# Designing a minibinder against a Streptomyces DjlA domain protein

The target is a co-chaperone DjlA N-terminal domain-containing protein from Streptomyces.

Target sequence: MAGTGIRTAWRVIDDGDFFCPGCGGDRCYQRLAGRRRMTLLGVPLLRLGKAAPVVSCVSCAGHYPLTALDDPTTTGLSALLRNAYLVVALALLAPADPVTRAAAVDSLREAGFPEISADGLAGLPTETEVRDALEPLAPHLAPQGRESLLLHGARIALADGPYTDAERVTLTLIGSSLRLAAADRERLLAAA

Starting binder: MLKRKIELIKILSFLYSFFSERYKKFIDYLKRKVAKAKSEEELEEILKRFEKYYEFVKEPSKQ

Every structure and outcome here comes from computation, and no binding has been measured.

1. Phe26Leu is predicted to be very harmful compared with the starting binder, our first reference. The binder's Phe26, in its second helix, rests against target Thr74, whereas leucine loses that contact and touches Gly24 instead. Both side chains are hydrophobic, so the reach and flat face of the ring are probably what matter.

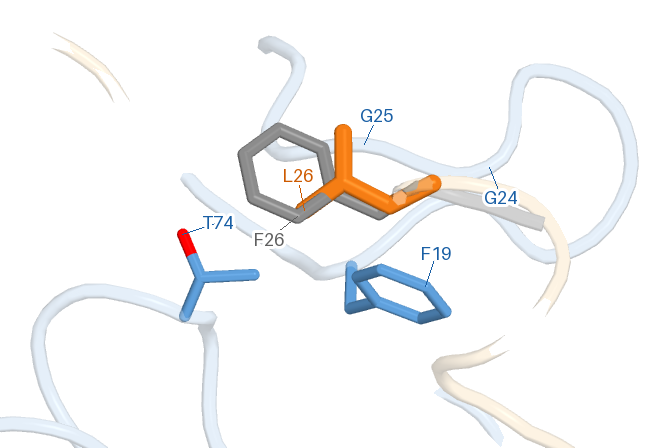
Phe26Leu beside target Phe19, Gly24, Gly25 and Thr74, with the old side chain in gray, the new one in orange and target residues in blue. Throughout, dashed lines are the polar contacts of just the one model drawn; a bond that most other predictions lack is treated as absent in the text.

2. Combining Tyr23His, Tyr53Lys and Phe56Leu is also predicted to do great harm. In the reference, binder Tyr23 nestles among target Phe19, Pro72, Leu77 and His140 and hydrogen-bonds to the Pro72 backbone. On the binder's third helix, Tyr53 meets target Thr74 and Ser78, and Phe56 covers Arg82, Tyr85 and Phe113. The variant cannot be placed reliably on the target, and no single substitution can be blamed.

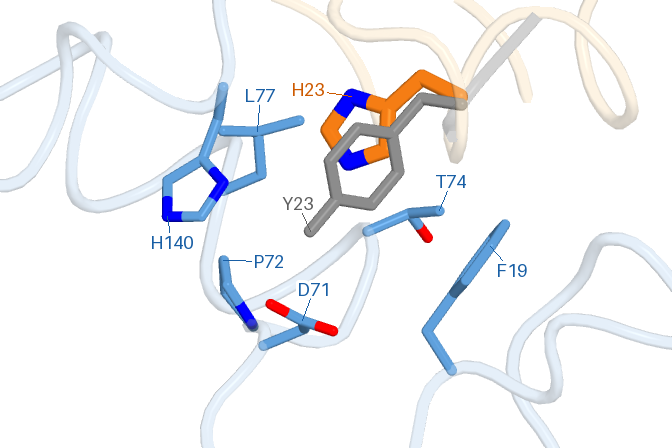
Tyr23His, with the variant overlaid on the earlier pose, near target Phe19, Pro72, Leu77 and His140.

3. For Tyr23Arg, the prediction is severe harm. Arginine still hydrogen-bonds to the backbone of target Pro72 and touches Phe19, but loses the packing against Pro72, Leu77 and His140. Nearby, binder Lys25 and Phe26 give up their original contacts. A flexible, charged chain seems a poor filler for this largely nonpolar site, even with the hydrogen bond in place.

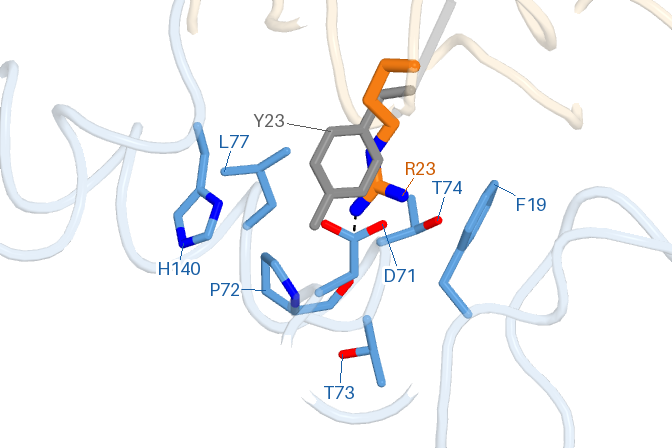
Tyr23Arg among target Phe19, Pro72, Leu77 and His140.

4. Tyr23Phe, which removes only a hydroxyl group, is predicted to be very harmful. The bond to target Pro72 disappears, the ring keeps only its Leu77 contact, and binder Phe18 comes away from target Leu81 and Leu141. Together with the arginine result, this suggests that the site needs both parts of tyrosine: a ring to fill it and a hydrogen-bond donor to hold the ring in position.

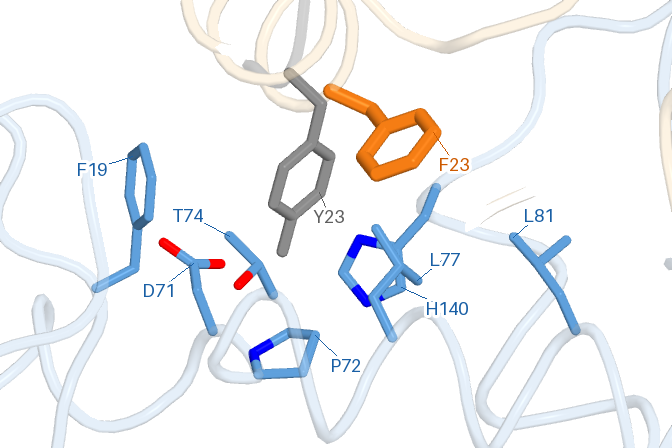
Tyr23Phe with target Phe19, Pro72, Leu77, Leu81 and His140.

5. Tyr29Asn is predicted to be helpful, and this variant becomes the reference. The tyrosine, in the binder's second helix, had no lasting contact with the target, while asparagine hydrogen-bonds to the backbone of target Cys23 and Gly24. Binder Lys25 also settles against Gly22 and Cys23, though it loses its bond to Pro21. Glycine-rich turns leave their backbone exposed, which likely makes a short amide a good partner.

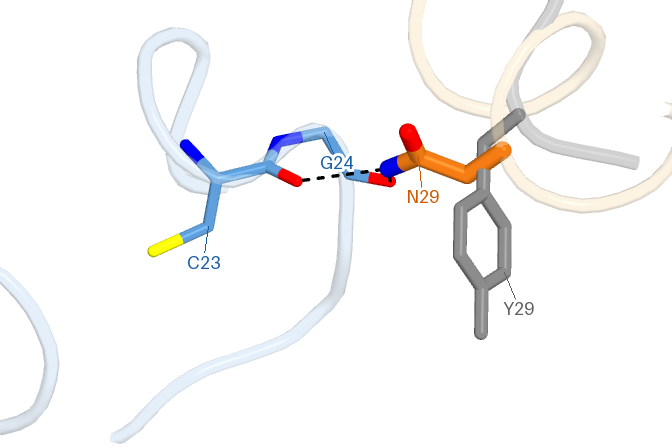
Tyr29Asn next to target Cys23 and Gly24.

6. Phe50Ile comes out as harmless in the prediction, with no gain, so the reference stays. Neither side chain at this third-helix position engages the target consistently. Binder Tyr53 loses its touch on target Leu77, at no apparent cost.

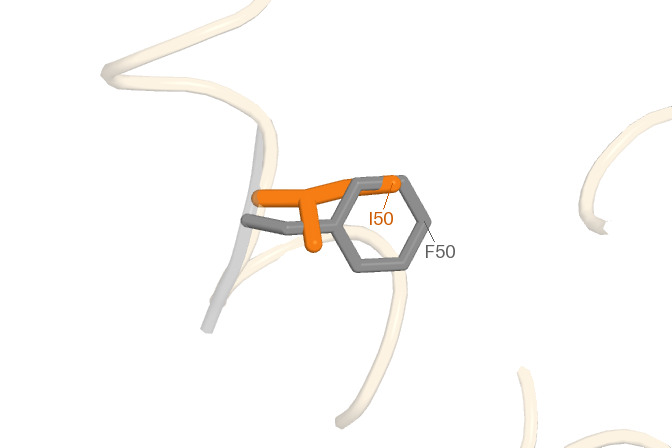
Phe50Ile, with no target residue close enough to draw.

7. Tyr23Asn is predicted to do serious harm. No dependable pose emerges, so there are no new contacts to inspect. Asparagine can donate a hydrogen bond, but it is presumably too short to reach the backbone of target Pro72 or fill the space between Phe19, Leu77 and His140.

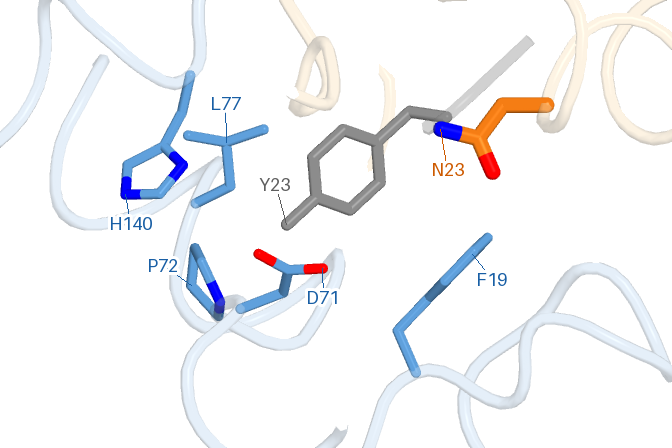
Tyr23Asn near target Phe19, Pro72, Leu77 and His140.

8. Together, Phe19Ile, Lys52Gly and Phe56Leu are predicted to be harmless, and are not kept. In the loop after the binder's first helix, Phe19 lay across target Leu77, Leu81 and Leu141, but isoleucine reaches only Leu77. Leu56 leaves the target's Arg82, Tyr85 and Phe113 for Leu81, Leu141, Gly145 and Leu149, and its backbone bonds to Ser148. Gly52 makes a backbone hydrogen bond to target Ser78, which lysine only grazed. Leu56 may be covering the surface that position 19 vacates, so this does not show that Phe19Ile would be tolerated alone.

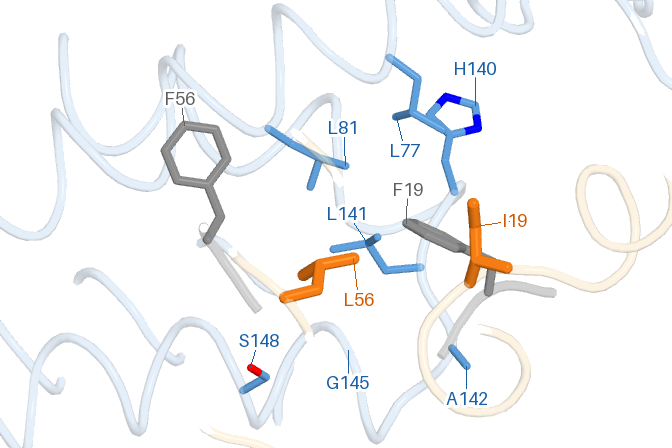
Phe56Leu and Phe19Ile, with the old binder overlaid on the new pose, near target Leu77, Leu81, Leu141, Gly145 and Ser148.

9. The pair Phe19Tyr and Ser20Phe is predicted to be harmful. Binder Tyr19 keeps target Leu77 and Leu141 but loses Leu81. Phe20 retains the backbone-to-backbone bond with target His140 and adds packing on Leu141, yet cannot make the hydrogen bond that serine's side chain offered. The cost could come from that lost bond, from placing a hydroxyl among leucines, or both.

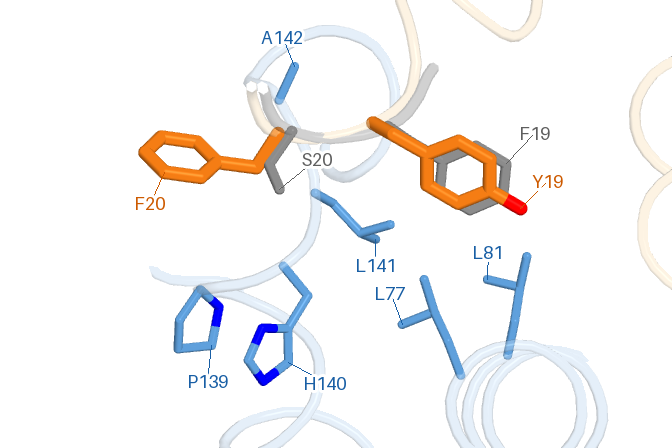
Phe19Tyr and Ser20Phe beside target Leu77, Leu81, His140 and Leu141.

10. Arg22Pro with Pro60Ile is predicted to help, and both pass into the new reference. Binder Pro22 gives up arginine's salt bridge to target Asp71 but still rests on Asp71 and Phe19, and proline often suits the start of a helix, as here. Late in the third helix, where Pro60 made no steady contact, isoleucine packs against target Tyr85, Ser148 and Leu149, and its backbone bonds to Arg155. Binder Ser20 also gains a bond to target Pro139. The extra hydrophobic contact is a plausible cause, though the two substitutions are not tested separately.

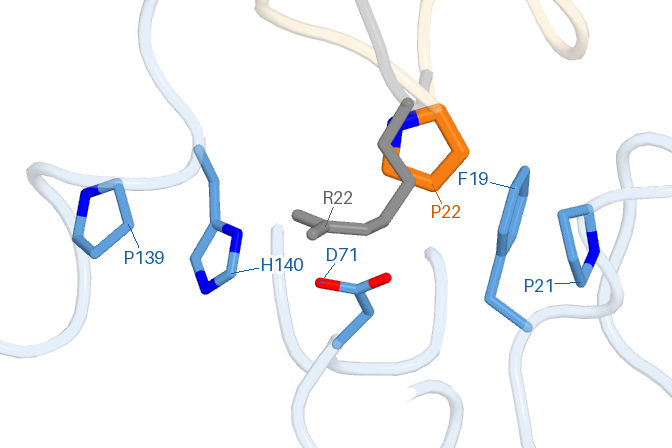
Arg22Pro near target Phe19, Pro21 and Asp71.

11. Lys52Pro and Phe56Tyr together are predicted to be harmless, leaving the reference unchanged. Binder position 52 only brushes target Ser78 either way. Tyr56 keeps the ring's contacts with target Leu81, Arg82, Tyr85 and Phe113 and adds a hydrogen bond to Arg82. That bond brings no visible benefit, perhaps because water satisfies arginine about as well.

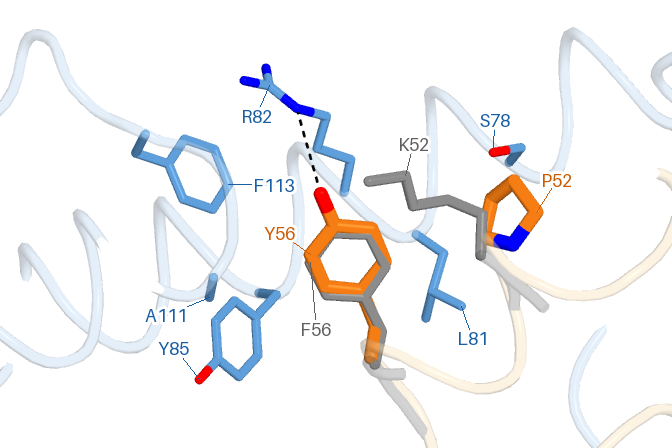
Phe56Tyr and Lys52Pro with target Ser78, Leu81, Arg82, Tyr85 and Phe113.

12. Substantial harm is predicted for Phe19Gln. The binder's phenylalanine pressed against target Leu77 and Leu141, while glutamine merely skims them. Contacts loosen elsewhere too, including the bond from binder Tyr53 to target Thr74. A polar amide has little to offer a patch of leucines, and this variant has no second substitution to compensate.

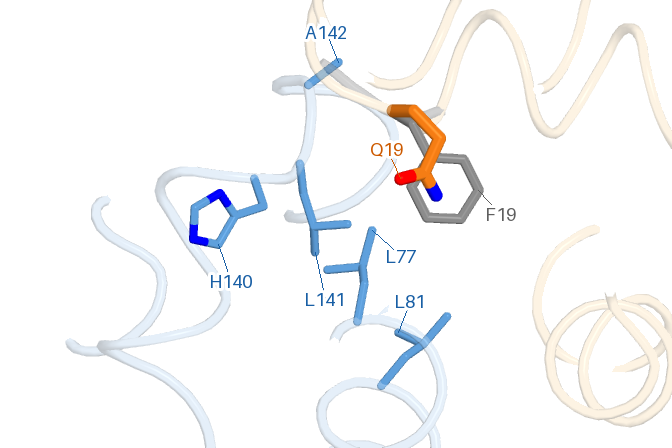
Phe19Gln facing target Leu77, Leu81, His140, Leu141 and Ala142.

13. Pro22Met is predicted to be harmless and is not carried forward. Methionine touches target Phe19 and Asp71 just as proline does, while the binder trades a few contacts elsewhere. Since such different side chains fare alike, proline's rigidity does not appear essential here.

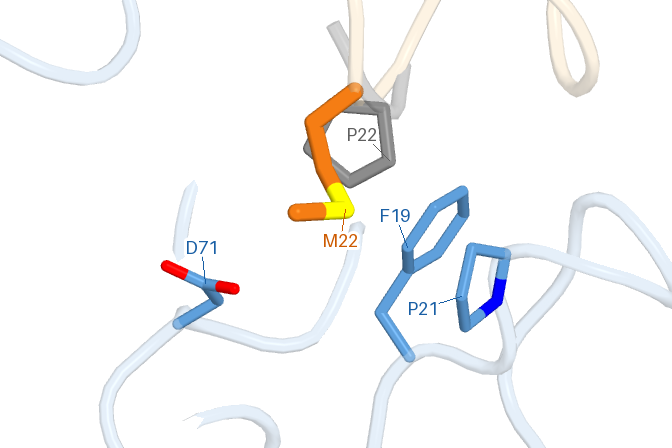
Pro22Met beside target Phe19, Pro21 and Asp71.

14. Asp28Lys, Tyr53Leu and Phe56Tyr are predicted to be helpful as a set, and all enter the reference. Binder position 28 stays clear of the target. Leu53 drops tyrosine's packing and hydrogen bond at target Thr74 but holds Leu77 and Ser78, and Tyr56 keeps Leu81, Arg82 and Phe113 while leaving Tyr85. Elsewhere, binder Ser17 bonds to target Gln144, binder Phe19 regains Leu81, and binder Lys25 recovers its bond to Pro21. A smaller residue at 53 may let the binder seat better, but the credit cannot be divided.

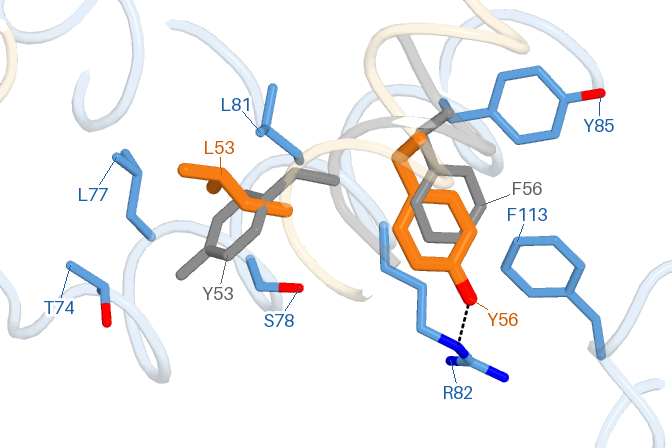
Phe56Tyr and Tyr53Leu along target Thr74, Leu77, Ser78, Leu81, Arg82 and Phe113.

15. Arg4Lys plus Gln63Asn is harmless by prediction, and the reference stands. Position 4, in the binder's first helix, has no regular target contact, and the terminal residue 63 only grazes target Arg155 in either form. Both swaps preserve the chemistry of residues outside the core of the interface.

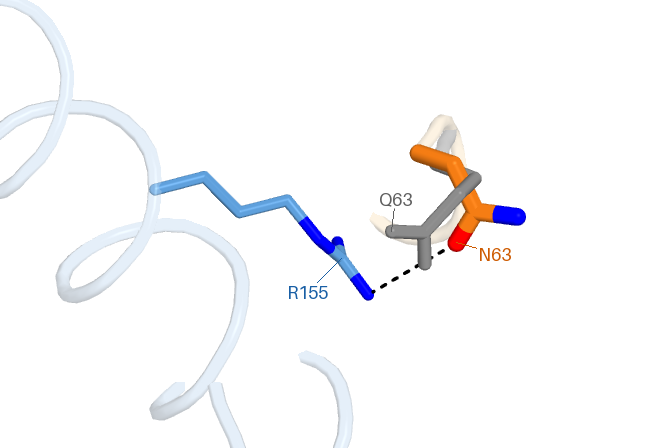
Gln63Asn near target Arg155.

16. The combination of Phe26Leu, Leu53Ile and Glu59Asp is predicted to be harmful. Binder Leu26 again fails to reach target Thr74, though it keeps Phe19 and Gly24. Ile53, branched closer to the backbone, holds target Ser78 but loses Leu77. Asp59 stays against target Tyr85 and adds a hydrogen bond to it. Phe26Leu is a likely contributor, given its earlier result alone, but the others may share the blame.

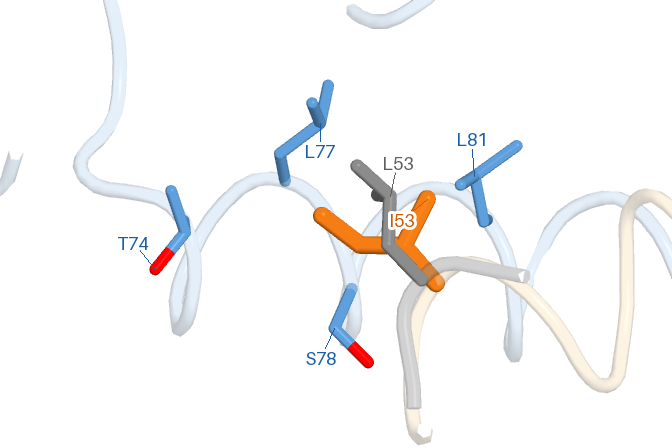
Leu53Ile with target Thr74, Leu77, Ser78 and Leu81.

17. On its own, Lys52Pro is predicted to be harmless, and it is not adopted. Binder position 52 now hydrogen-bonds to target Ser78 through its backbone, and proline keeps that bond. Proline often disrupts helices, but it appears tolerated here, and the lysine side chain seems to add little.

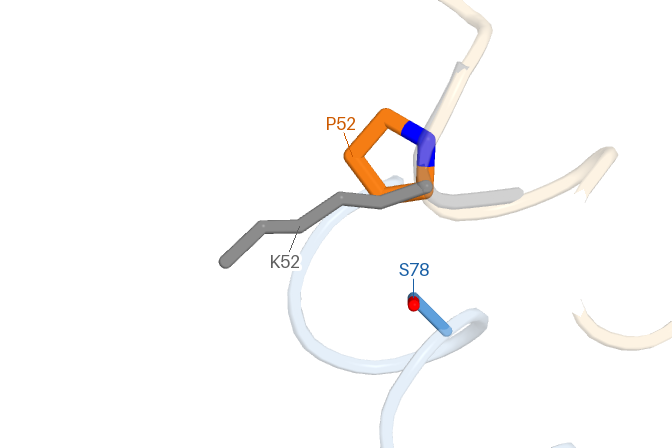
Lys52Pro next to target Ser78.

18. Lys25Val is likewise predicted to be harmless, so lysine remains. The binder's lysine bonds to the backbone of target Pro21 and Gly22 and lies against Gly24, whereas valine only just reaches Gly24. The contacts do not clearly explain why losing these bonds costs so little.

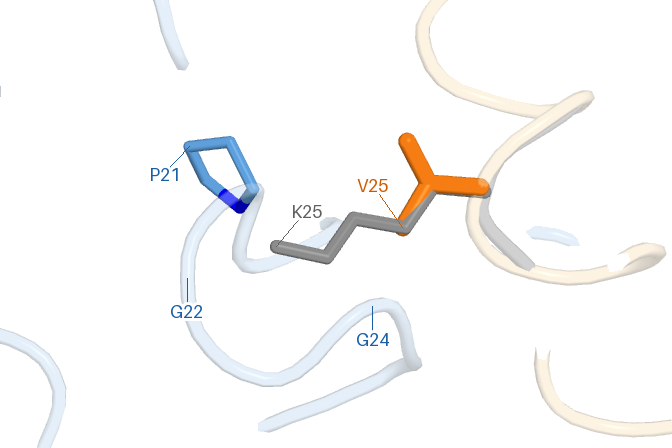
Lys25Val beside target Pro21, Gly22 and Gly24.

The best design overall is variant 14, which carries Arg22Pro, Asp28Lys, Tyr29Asn, Tyr53Leu, Phe56Tyr and Pro60Ile. It is predicted to be far better than the starting binder, and its interface is modelled with confidence.

Final binder: MLKRKIELIKILSFLYSFFSEPYKKFIKNLKRKVAKAKSEEELEEILKRFEKLYEYVKEISKQ

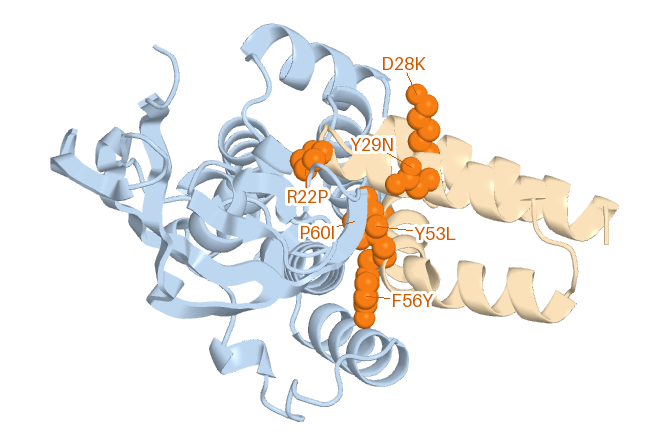
The final complex, with the target in pale blue, the binder in pale orange and the side chains that differ from the start as orange spheres.

What does this target want from a binder? Above all, the predictions favor a cluster of aromatic residues. Binder position 23 needs tyrosine, with its ring among target Phe19, Pro72, Leu77 and His140 and its hydroxyl on the Pro72 backbone. Position 26 favors phenylalanine, which reaches target Thr74. Position 19 favors a hydrophobic side chain, with phenylalanine spanning target Leu77, Leu81 and Leu141.

Around that cluster, the predictions favor small polar residues facing exposed target backbone: binder Asn29 at Cys23, and Ser20 at Pro139 and His140. Along the binder's third helix, they favor leucine at 53 against target Leu77 and Ser78, an aromatic ring at 56 by Leu81, Arg82 and Phe113, and isoleucine at 60 against Tyr85 and Leu149. The support for positions 20, 53, 56 and 60 comes only from combined substitutions. Binder positions 22, 25, 50 and 52 appear more forgiving.

The changes to avoid are replacing binder Tyr23, shrinking Phe26, and putting a polar side chain at 19. In these predictions, a salt bridge or hydrogen bond at the edge of the interface can often be spared, while the close fit of those central rings is much harder to replace.